Target, the reductase component of p-hydroxyphenylacetate 3-hydroxylase from Alphaproteobacteria (possibly a single domain of it): MSFDSEKYRQALGRFATGVTIVTGLTAEDQPVGVTVNAFASVSLDPPLVLICLANDTGSLEAFTKGDRFAVNILENNQRELSESFAGPRDHKFKNQPYEKWDSDCPILPGCLVNLECTRINVMEGGDHVIVLGRVDRIERAADGQPLLYFKSAYGRLGDD

Starting design, a 66-residue minibinder: GITAAALANLAAAKTPNDARNAFHEIIKAFLDEVDDDGEYEFSLSFIYEDEDGEVQSQTSRWRAQK

The two are predicted to dock like this:
């Protein structure tokens, strides 16, 4: 890369995002999860989404080889949950209840939106992978505000 | 123990989402009180009539680690 990676990260941080926790299962059916803001809708029909995971993600194989995963879009009061699932950490699910739907992939409570997905494809993206998923089930909170991420800091939606 | 507020919220639930939220609070109260480490499973099932008069059944299944 011919420019400073710090400059690149700062530029991309100007694109405000929501925050998700992506959840899945190991080959041994153990729950995993990681905080991700690299999420995008891809298609309405079929309903497709993508997530991007760093190649050094500790639970990467759950998402690249597992059949199912979930996307848990966070509500603005879930900053601590976001922080607990960020980066490498042991025992992320200790004292963290979760629901299961059609799969055993964790569905995290209190979220703005939960999406249960089937993995369709995995693509290389430099130092990340892109995981494409088909959305099989959705639940949305009746109200609520998103947890936002902007300039490497958490934020909240204004009153517009 | 499970607090009176969490039980009252479950009893007052008007929608499946309200019931799931109230049940989540009950599970948290249980984990605060139990001493034994381990995995726990919880289920909440309800049968109701929808607006069209059809009987519906829902089960909310949960797991938690102490």
């Amino acid at each position: 890369m011919s420019f400073d990676s710090e400059k690149y990260r700062q530029a991309l941080g100007r694109f405000a995002t929501g925050v998700t926790i992506v959840t899945g299962l190991t080959a041994e059916d153990q729950p995993v999860g990681v905080t991700v803001n690299a999420f995008a809708s891809v298609s309405l029909d079929p309903p497709l989404v993508l997530i991007c995971l760093a190649n050094d993600t500790g639970s990467l194989e759950a998402f690249t080889k597992g059949d199912r995963f979930a996307v848990n879009i966070l509500e603005n009061n879930q900053r601590e949950l976001s922080e607990s699932f960020a980066g490498p950490r042991d025992h992320k699910f200790k004292n963290q209840p979760y629901e299961k739907w059609d799969s055993d992939c964790p569905i995290l409570p209190g979220c703005l939106v939960n999406l249960e997905c089937t993995r369709i494809n995995v693509m290389e993206g430099g130092d990340h992978v892109i995981v494409l998923g088909r959305v099989d089930r959705i639940e949305r909170a009746a109200d609520g505000q998103p947890l936002l991420y902007f300039k490497s800091a958490y934020g909240r939606l204004g009153d517009d | 123990g499970i607090t009176a507020a969490a039980l009252a919220n479950l009893a007052a639930a008007k929608t499946p989402n309200d019931a799931r939220n109230a049940f989540h609070e009950i599970i948290k109260a249980f984990l605060d009180e139990v001493d034994d480490d381990g995995e726990y499973e919880f289920s909440l099932s309800f049968i109701y009539e929808d607006e069209d008069g059809e009987v519906q059944s829902q089960t909310s299944r949960w797991r938690a680690q102490k």

The site centered on a target loop running from F93 to W101, with P109 nearby. The binder's second strand lay along this loop, with R61, R63 and Q65 making backbone hydrogen bonds to target K100, Y98 and N95, respectively. Binder W62 rested against target P97, Y98, E99 and P109. From the binder's second helix, R20 formed a salt bridge with target E99, while H24, I27 and L31 gathered around target P97.

All structures and binding outcomes here were computed, and none was measured. Each mutant was made from the incumbent, the best design up to that point, and compared with it.

## Mutant 1: Q58R

Q58R was strongly disfavored by the calculation. Binder Q58, on the second strand, had made no steady contact with the target, and the arginine mutant could not be placed reliably in a complex. The contacts did not explain the drop, and the starting design remained the incumbent.

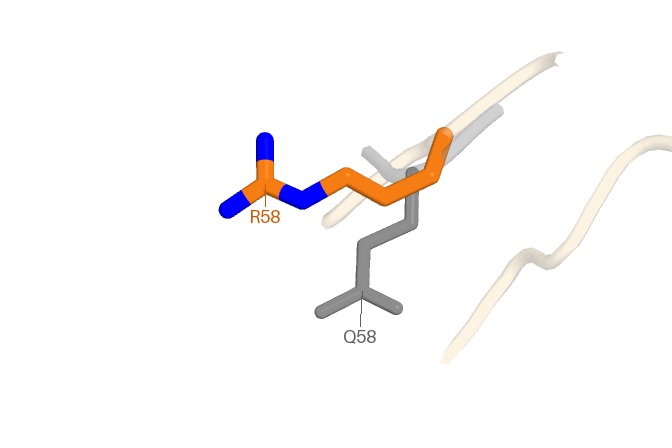
Q58R laid onto the earlier design's pose, with the old side chain gray and the new one orange; target residues, blue in these close-ups, are too distant to be drawn here. Here and below, any dashes link polar atoms that lie close in one sampled model; the text goes by what most predictions agree on, which may be fewer bonds.

## Mutant 2: E39K

With E39K, predicted binding was essentially unchanged. This first-strand position only grazed target Q30 with either charge, which probably explained its tolerance. Elsewhere, binder R63 gained contact with target D104, and binder R61 lost its hydrogen bond to the backbone of target W101. The mutation was not kept.

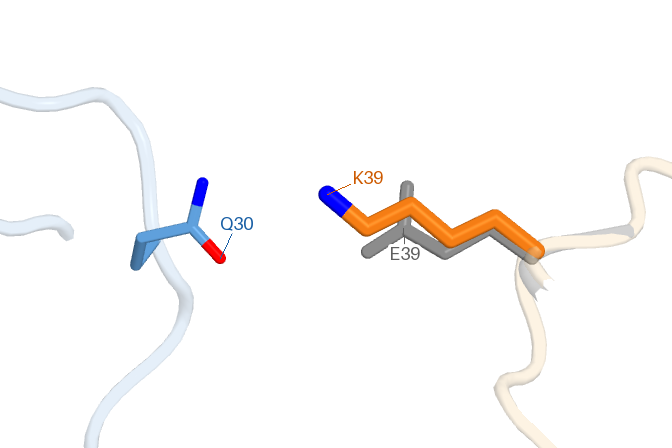
E39K beside target Q30.

## Mutant 3: R63L+A64V+K66E

R63L+A64V+K66E ranked lower than the incumbent. On the second strand, L63 kept the backbone hydrogen bond and packing with target Y98 while removing a positive charge near target K100. V64 extended the alanine's contact with target P97 to N95 and Q96, and position 66 stayed at the fringe of target K94 and N95. Nothing in these contacts accounted for the decline, and all three mutations were dropped.

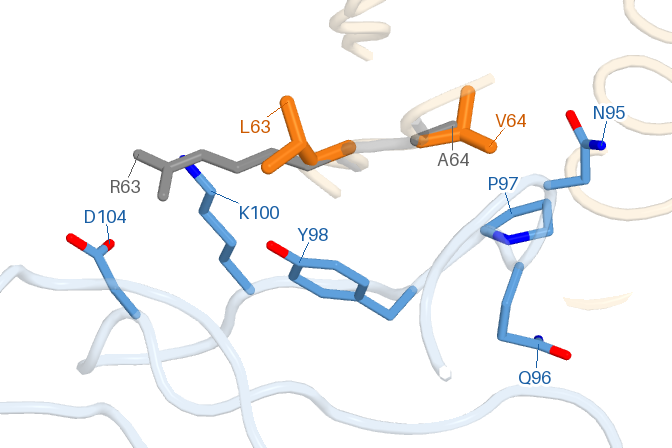
R63L and A64V along target N95 to Y98, with K100 and D104.

## Mutant 4: K28R+A64M+Q65R

Predicted binding was weaker for K28R+A64M+Q65R. Binder position 28, on the second helix, still only brushed target P97, and M64 touched that proline as the alanine had. R65 kept the backbone hydrogen bond to target N95 but traded contact with F93 for a hydrogen bond to Q30. Leaving the aromatic ring may have been costly, though no mutation was tested separately. The incumbent stood.

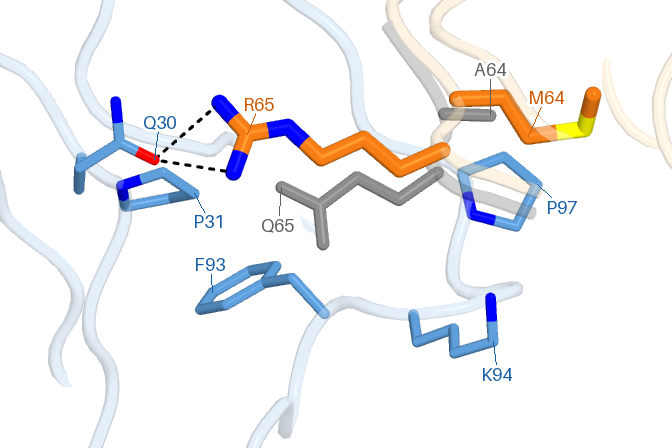
Q65R and A64M with target Q30, P31, F93, K94 and P97.

## Mutant 5: R20L

R20L came out far behind in the prediction and was discarded. Binder R20 had both lain against target E99 and formed a salt bridge with it, whereas the leucine mutant yielded no dependable model of the complex. Leucine cannot pair with a carboxylate, so loss of the charged partner for E99 was a plausible cause.

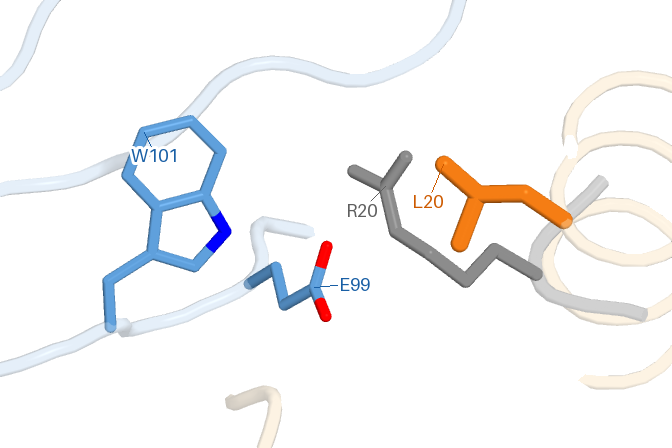
R20L laid onto the earlier design's pose, near target E99 and W101.

## Mutant 6: R63S

R63S improved predicted binding. Like the arginine, binder S63 kept the backbone hydrogen bond and packing with target Y98. Where the arginine had held a positive charge close to target K100, however, the serine hydrogen-bonded to that lysine. Binder R61 also gained a salt bridge with target D104.

Relief of charge repulsion may have helped. Mutant 3 had removed the same charge, but alongside two other mutations that could have masked a benefit. The R63S design became the incumbent.

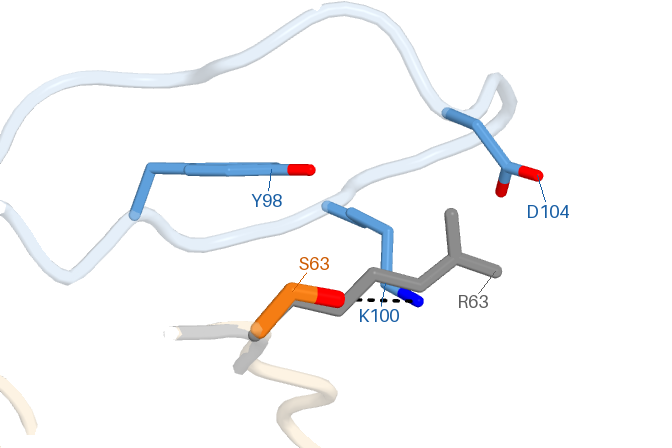
R63S with target Y98, K100 and D104.

## Mutant 7: H24N

The calculation had no clear preference between H24N and the incumbent. Binder H24 had touched both target P97 and P109, and the smaller asparagine reached only P109. Along the same helix, K28 picked up P97 and L31 shifted from P97 to target N95, perhaps compensating. Binder N17 lost a hydrogen bond to the backbone of target R140. The mutation was not adopted in this round.

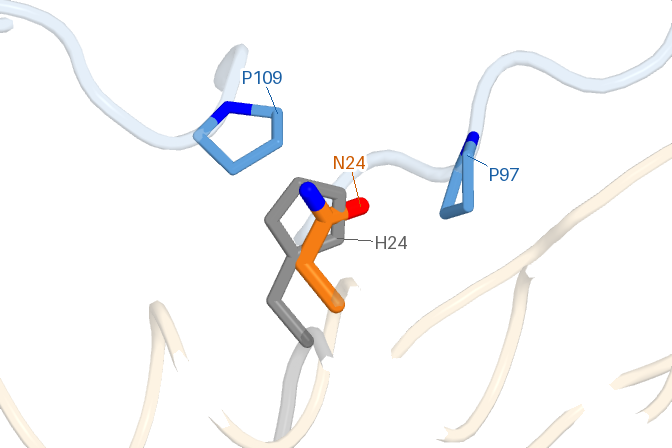
H24N beside target P97 and P109.

## Mutant 8: H24S

H24S ranked about level with the incumbent, which stayed in place. Serine also kept target P109 and gave up P97, as binder L31 did. Binder N17 moved from target R140 to A141, R20 exchanged packing against E99 for P109, and N21 gained a hydrogen bond to the backbone of target G110. The histidine ring appeared dispensable, with the helix finding other contacts.

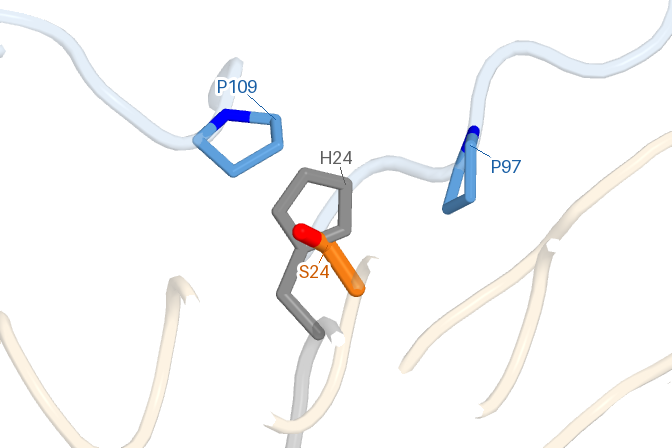
H24S beside target P97 and P109.

## Mutant 9: N17Q

Predicted binding was sharply reduced by N17Q. Binder N17, on the second helix, had hydrogen-bonded to the backbone of target R140, and the glutamine mutant had no trustworthy bound arrangement. Mutants 7 and 8 had lost that bond without penalty, so its loss alone was a poor explanation. The longer side chain may have fitted badly. It was not kept.

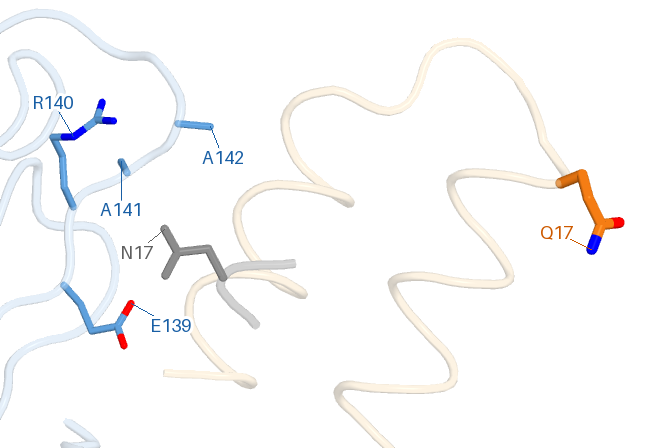
N17Q laid onto the earlier design's pose, near target E139, R140, A141 and A142.

## Mutant 10: E41R

E41R left predicted binding about where it was. On the binder's first strand, a salt bridge to target K100 gave way to a like charge near that lysine, and binder N17 lost its bond to target R140. The salt bridge apparently contributed little, and a positive charge near K100 was not always costly. The incumbent kept E41.

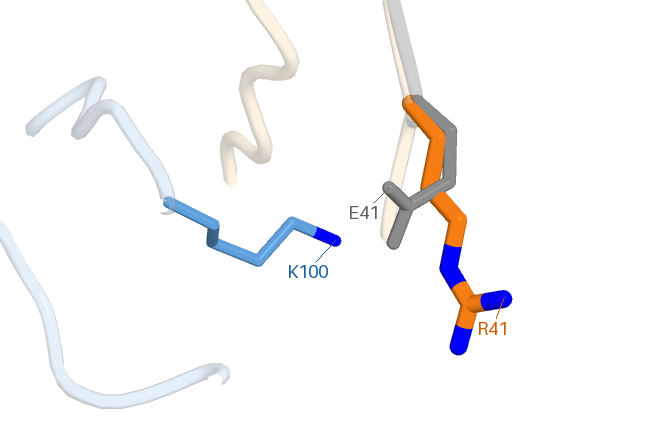
E41R facing target K100.

## Mutant 11: R61W+W62F+S63W

The calculation heavily disfavored R61W+W62F+S63W. The backbone hydrogen bonds to target K100 and Y98 survived, but W61 lacked the arginine's packing against K100, hydrogen bond to W101 and salt bridge with D104. F62 retained only target E99, giving up Y98 and both prolines. W63 leaned on K100 instead of hydrogen-bonding to it.

Binder E41, Q65 and N17 also lost contacts, while K28 and L31 gained some. Strand pairing alone seemed insufficient, although the blame could not be divided among the mutations. None was retained.

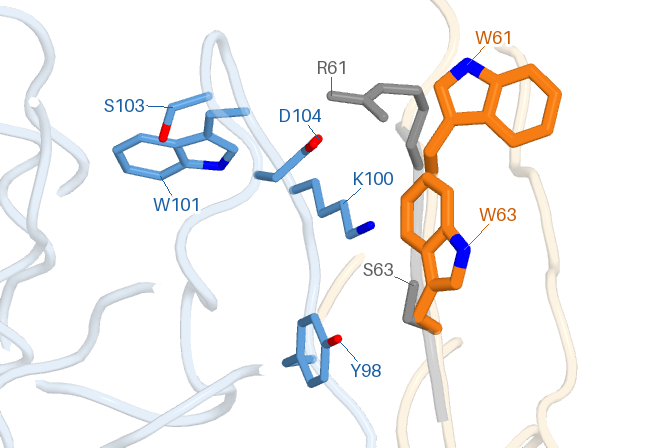
R61W and S63W with target Y98, K100, W101, S103 and D104.

## Mutant 12: I27M+L31F+E41Y

I27M+L31F+E41Y ranked far lower and was set aside. Binder I27 and L31 had both rested on target P97, but M27 scarcely reached it and F31 lay against target N95 instead. Binder H24 lost P97 too, and Y41 gave up the salt bridge with target K100. Since mutant 10 had tolerated losing that bridge, poorer nonpolar cover of P97 was the likelier cause, though it was not isolated.

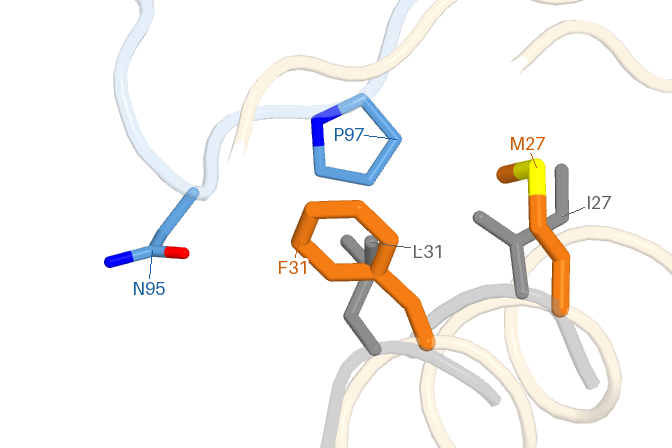
L31F and I27M near target N95 and P97.

## Mutant 13: S63L

For S63L, predicted binding was much the same as the incumbent's. Leucine preserved the backbone bond and packing with target Y98 but could not hydrogen-bond to K100. Binder R61 lost its salt bridge with target D104, and N17 its bond to R140. This suggested that the gain in mutant 6 owed more to removing the arginine than to the new polar contacts. S63 was retained.

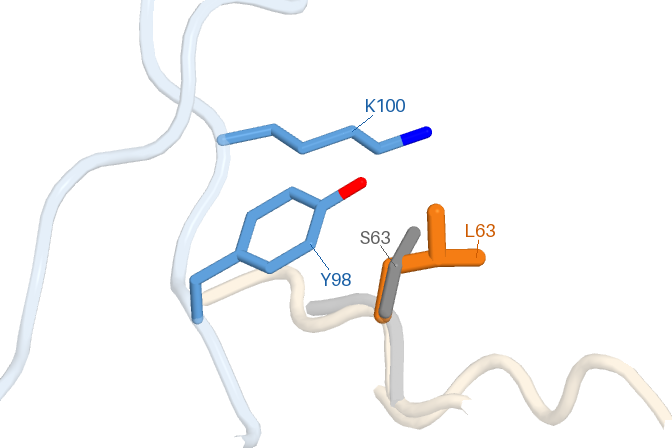
S63L between target Y98 and K100.

## Mutant 14: I27Y+R61Q+Q65T

Predicted binding was much weaker with I27Y+R61Q+Q65T. Binder Y27 still met target P97, but Q61 and T65 kept only their backbone hydrogen bonds. Position 61 lost its other interactions with target K100, W101 and D104, position 65 lost F93, and binder S63 no longer hydrogen-bonded to K100. New contacts from binder K28 and L31 apparently did not compensate. As in mutant 11, the strand stayed paired with thinner side-chain support, and no single mutation could be blamed. The incumbent held.

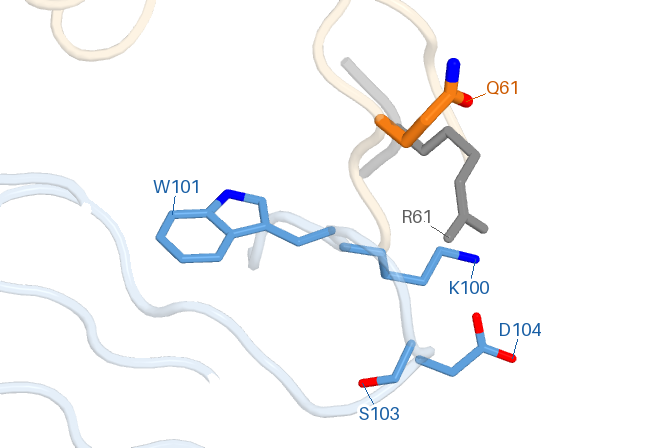
R61Q with target K100, W101, S103 and D104.

## Mutant 15: W62R

W62R fell far behind in the prediction and was rejected. The binder's tryptophan had spanned target P97, Y98, E99 and P109, while the arginine mutant could not be positioned with any certainty. Despite the nearby glutamate, a flexible charged chain was probably a poor substitute for a broad ring against the two prolines.

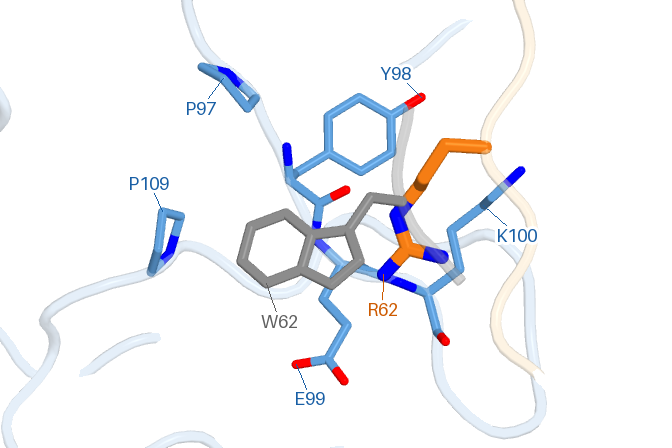
W62R laid onto the earlier design's pose, among target P97, Y98, E99, K100 and P109.

## Mutant 16: H24N+E33D+Q58R

H24N+E33D+Q58R was strongly favored by the calculation. Binder N24 again kept target P109 without P97, and position 33, on the second helix, had no steady target contact before or after. Unlike the glutamine, R58 reached the target, forming salt bridges with E99 and E139, though close to the positive R137. Binder R20 gained a bridge to E139 and shifted its packing from E99 to P109. Binder N17 moved from target R140 to A141, and L31 left P97.

Two arginines sharing two glutamates offered a plausible explanation. Yet Q58R alone had fared very poorly in the starting design, H24N alone had been neutral, and E33D was never tested separately. The gain therefore belonged to the combination in the R63S background, and this mutant became the incumbent.

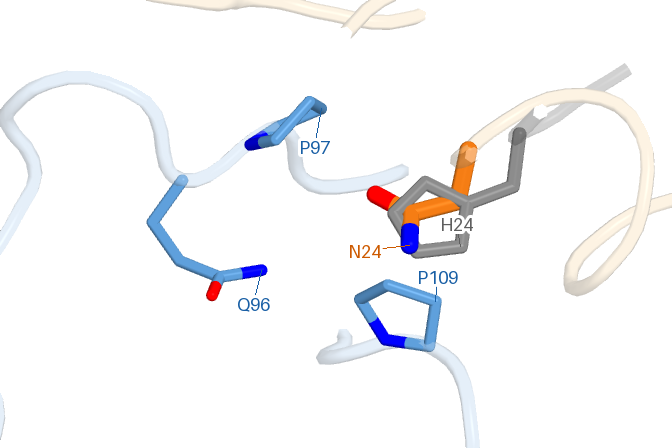
H24N with target Q96, P97 and P109.

## Mutant 17: R20P

R20P reduced predicted binding. Binder R20 had bridged to target E99 and E139 and touched P109, whereas proline made only glancing contact with E99 and P109. Binder R58 also lost its bridge to E99, and N17 and L31 lost target A141 and N95. As with R20L, removing the charge was a likely cause, and proline may also have strained the helix. R20 stayed.

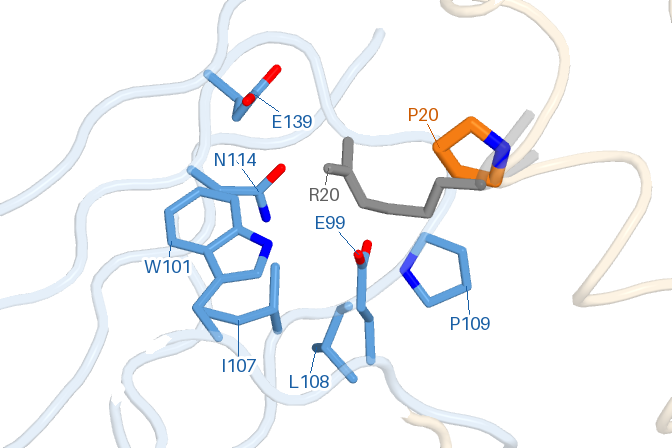
R20P with target E99, P109, E139 and neighboring residues.

## Mutant 18: P16H

P16H ranked well below the incumbent, a large drop. Either residue at this second-helix position only skimmed target E139, but other contacts changed. Binder R20 lost target E139 and P109 while gaining a hydrogen bond to N114, and binder R58 lost its bridge to E99. The proline may have helped set the helix geometry that supported these salt bridges. The mutation was not kept.

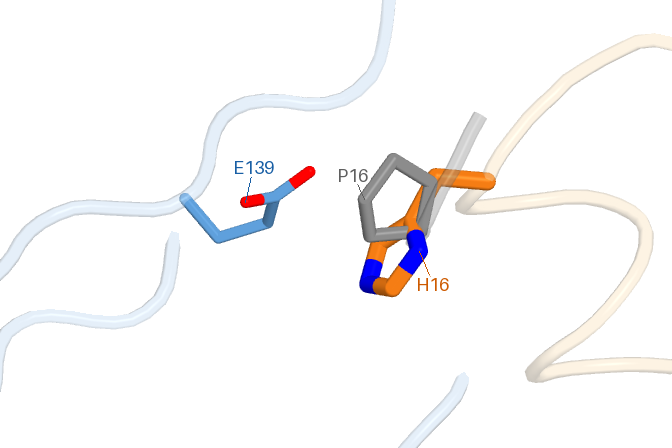
P16H near target E139.

## The final design

The best design overall was mutant 16, carrying H24N+E33D+Q58R+R63S. It ranked far higher than the starting design, and its interface was predicted with confidence.

Final sequence: GITAAALANLAAAKTPNDARNAFNEIIKAFLDDVDDDGEYEFSLSFIYEDEDGEVQSRTSRWSAQK

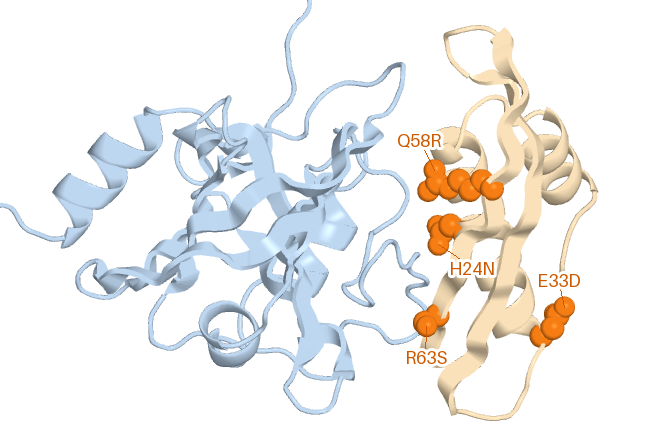
The whole final complex, with the target pale blue, the binder pale orange and the side chains that differ from the start as orange spheres.

## What the target wants

The predictions favored a binder strand paired with the target loop through positions 61, 63 and 65, with side chains supporting that pairing. Binder W62 supplied a broad aromatic surface across target P97 to E99 and P109. R61 reached target W101 and D104, Q65 met F93, and I27 and L31 gave aliphatic cover around P97 and N95. Evidence for those last four came only from combined mutations.

At target E99 and E139, the calculation favored arginine at binder position 20, joined by R58 in the final combination though not when added alone to the starting design. Position 63, beside target K100, did best with an uncharged serine or leucine. Position 24 accepted smaller polar residues, and positions 39 and 41 tolerated charge reversal.

The changes to avoid, according to the predictions, were removing the charge of binder R20, replacing the ring of W62 with arginine, and putting histidine at 16 or glutamine at 17. Combinations that stripped side-chain contacts from the paired strand or uncovered target P97 were also disfavored, even where backbone hydrogen bonds survived.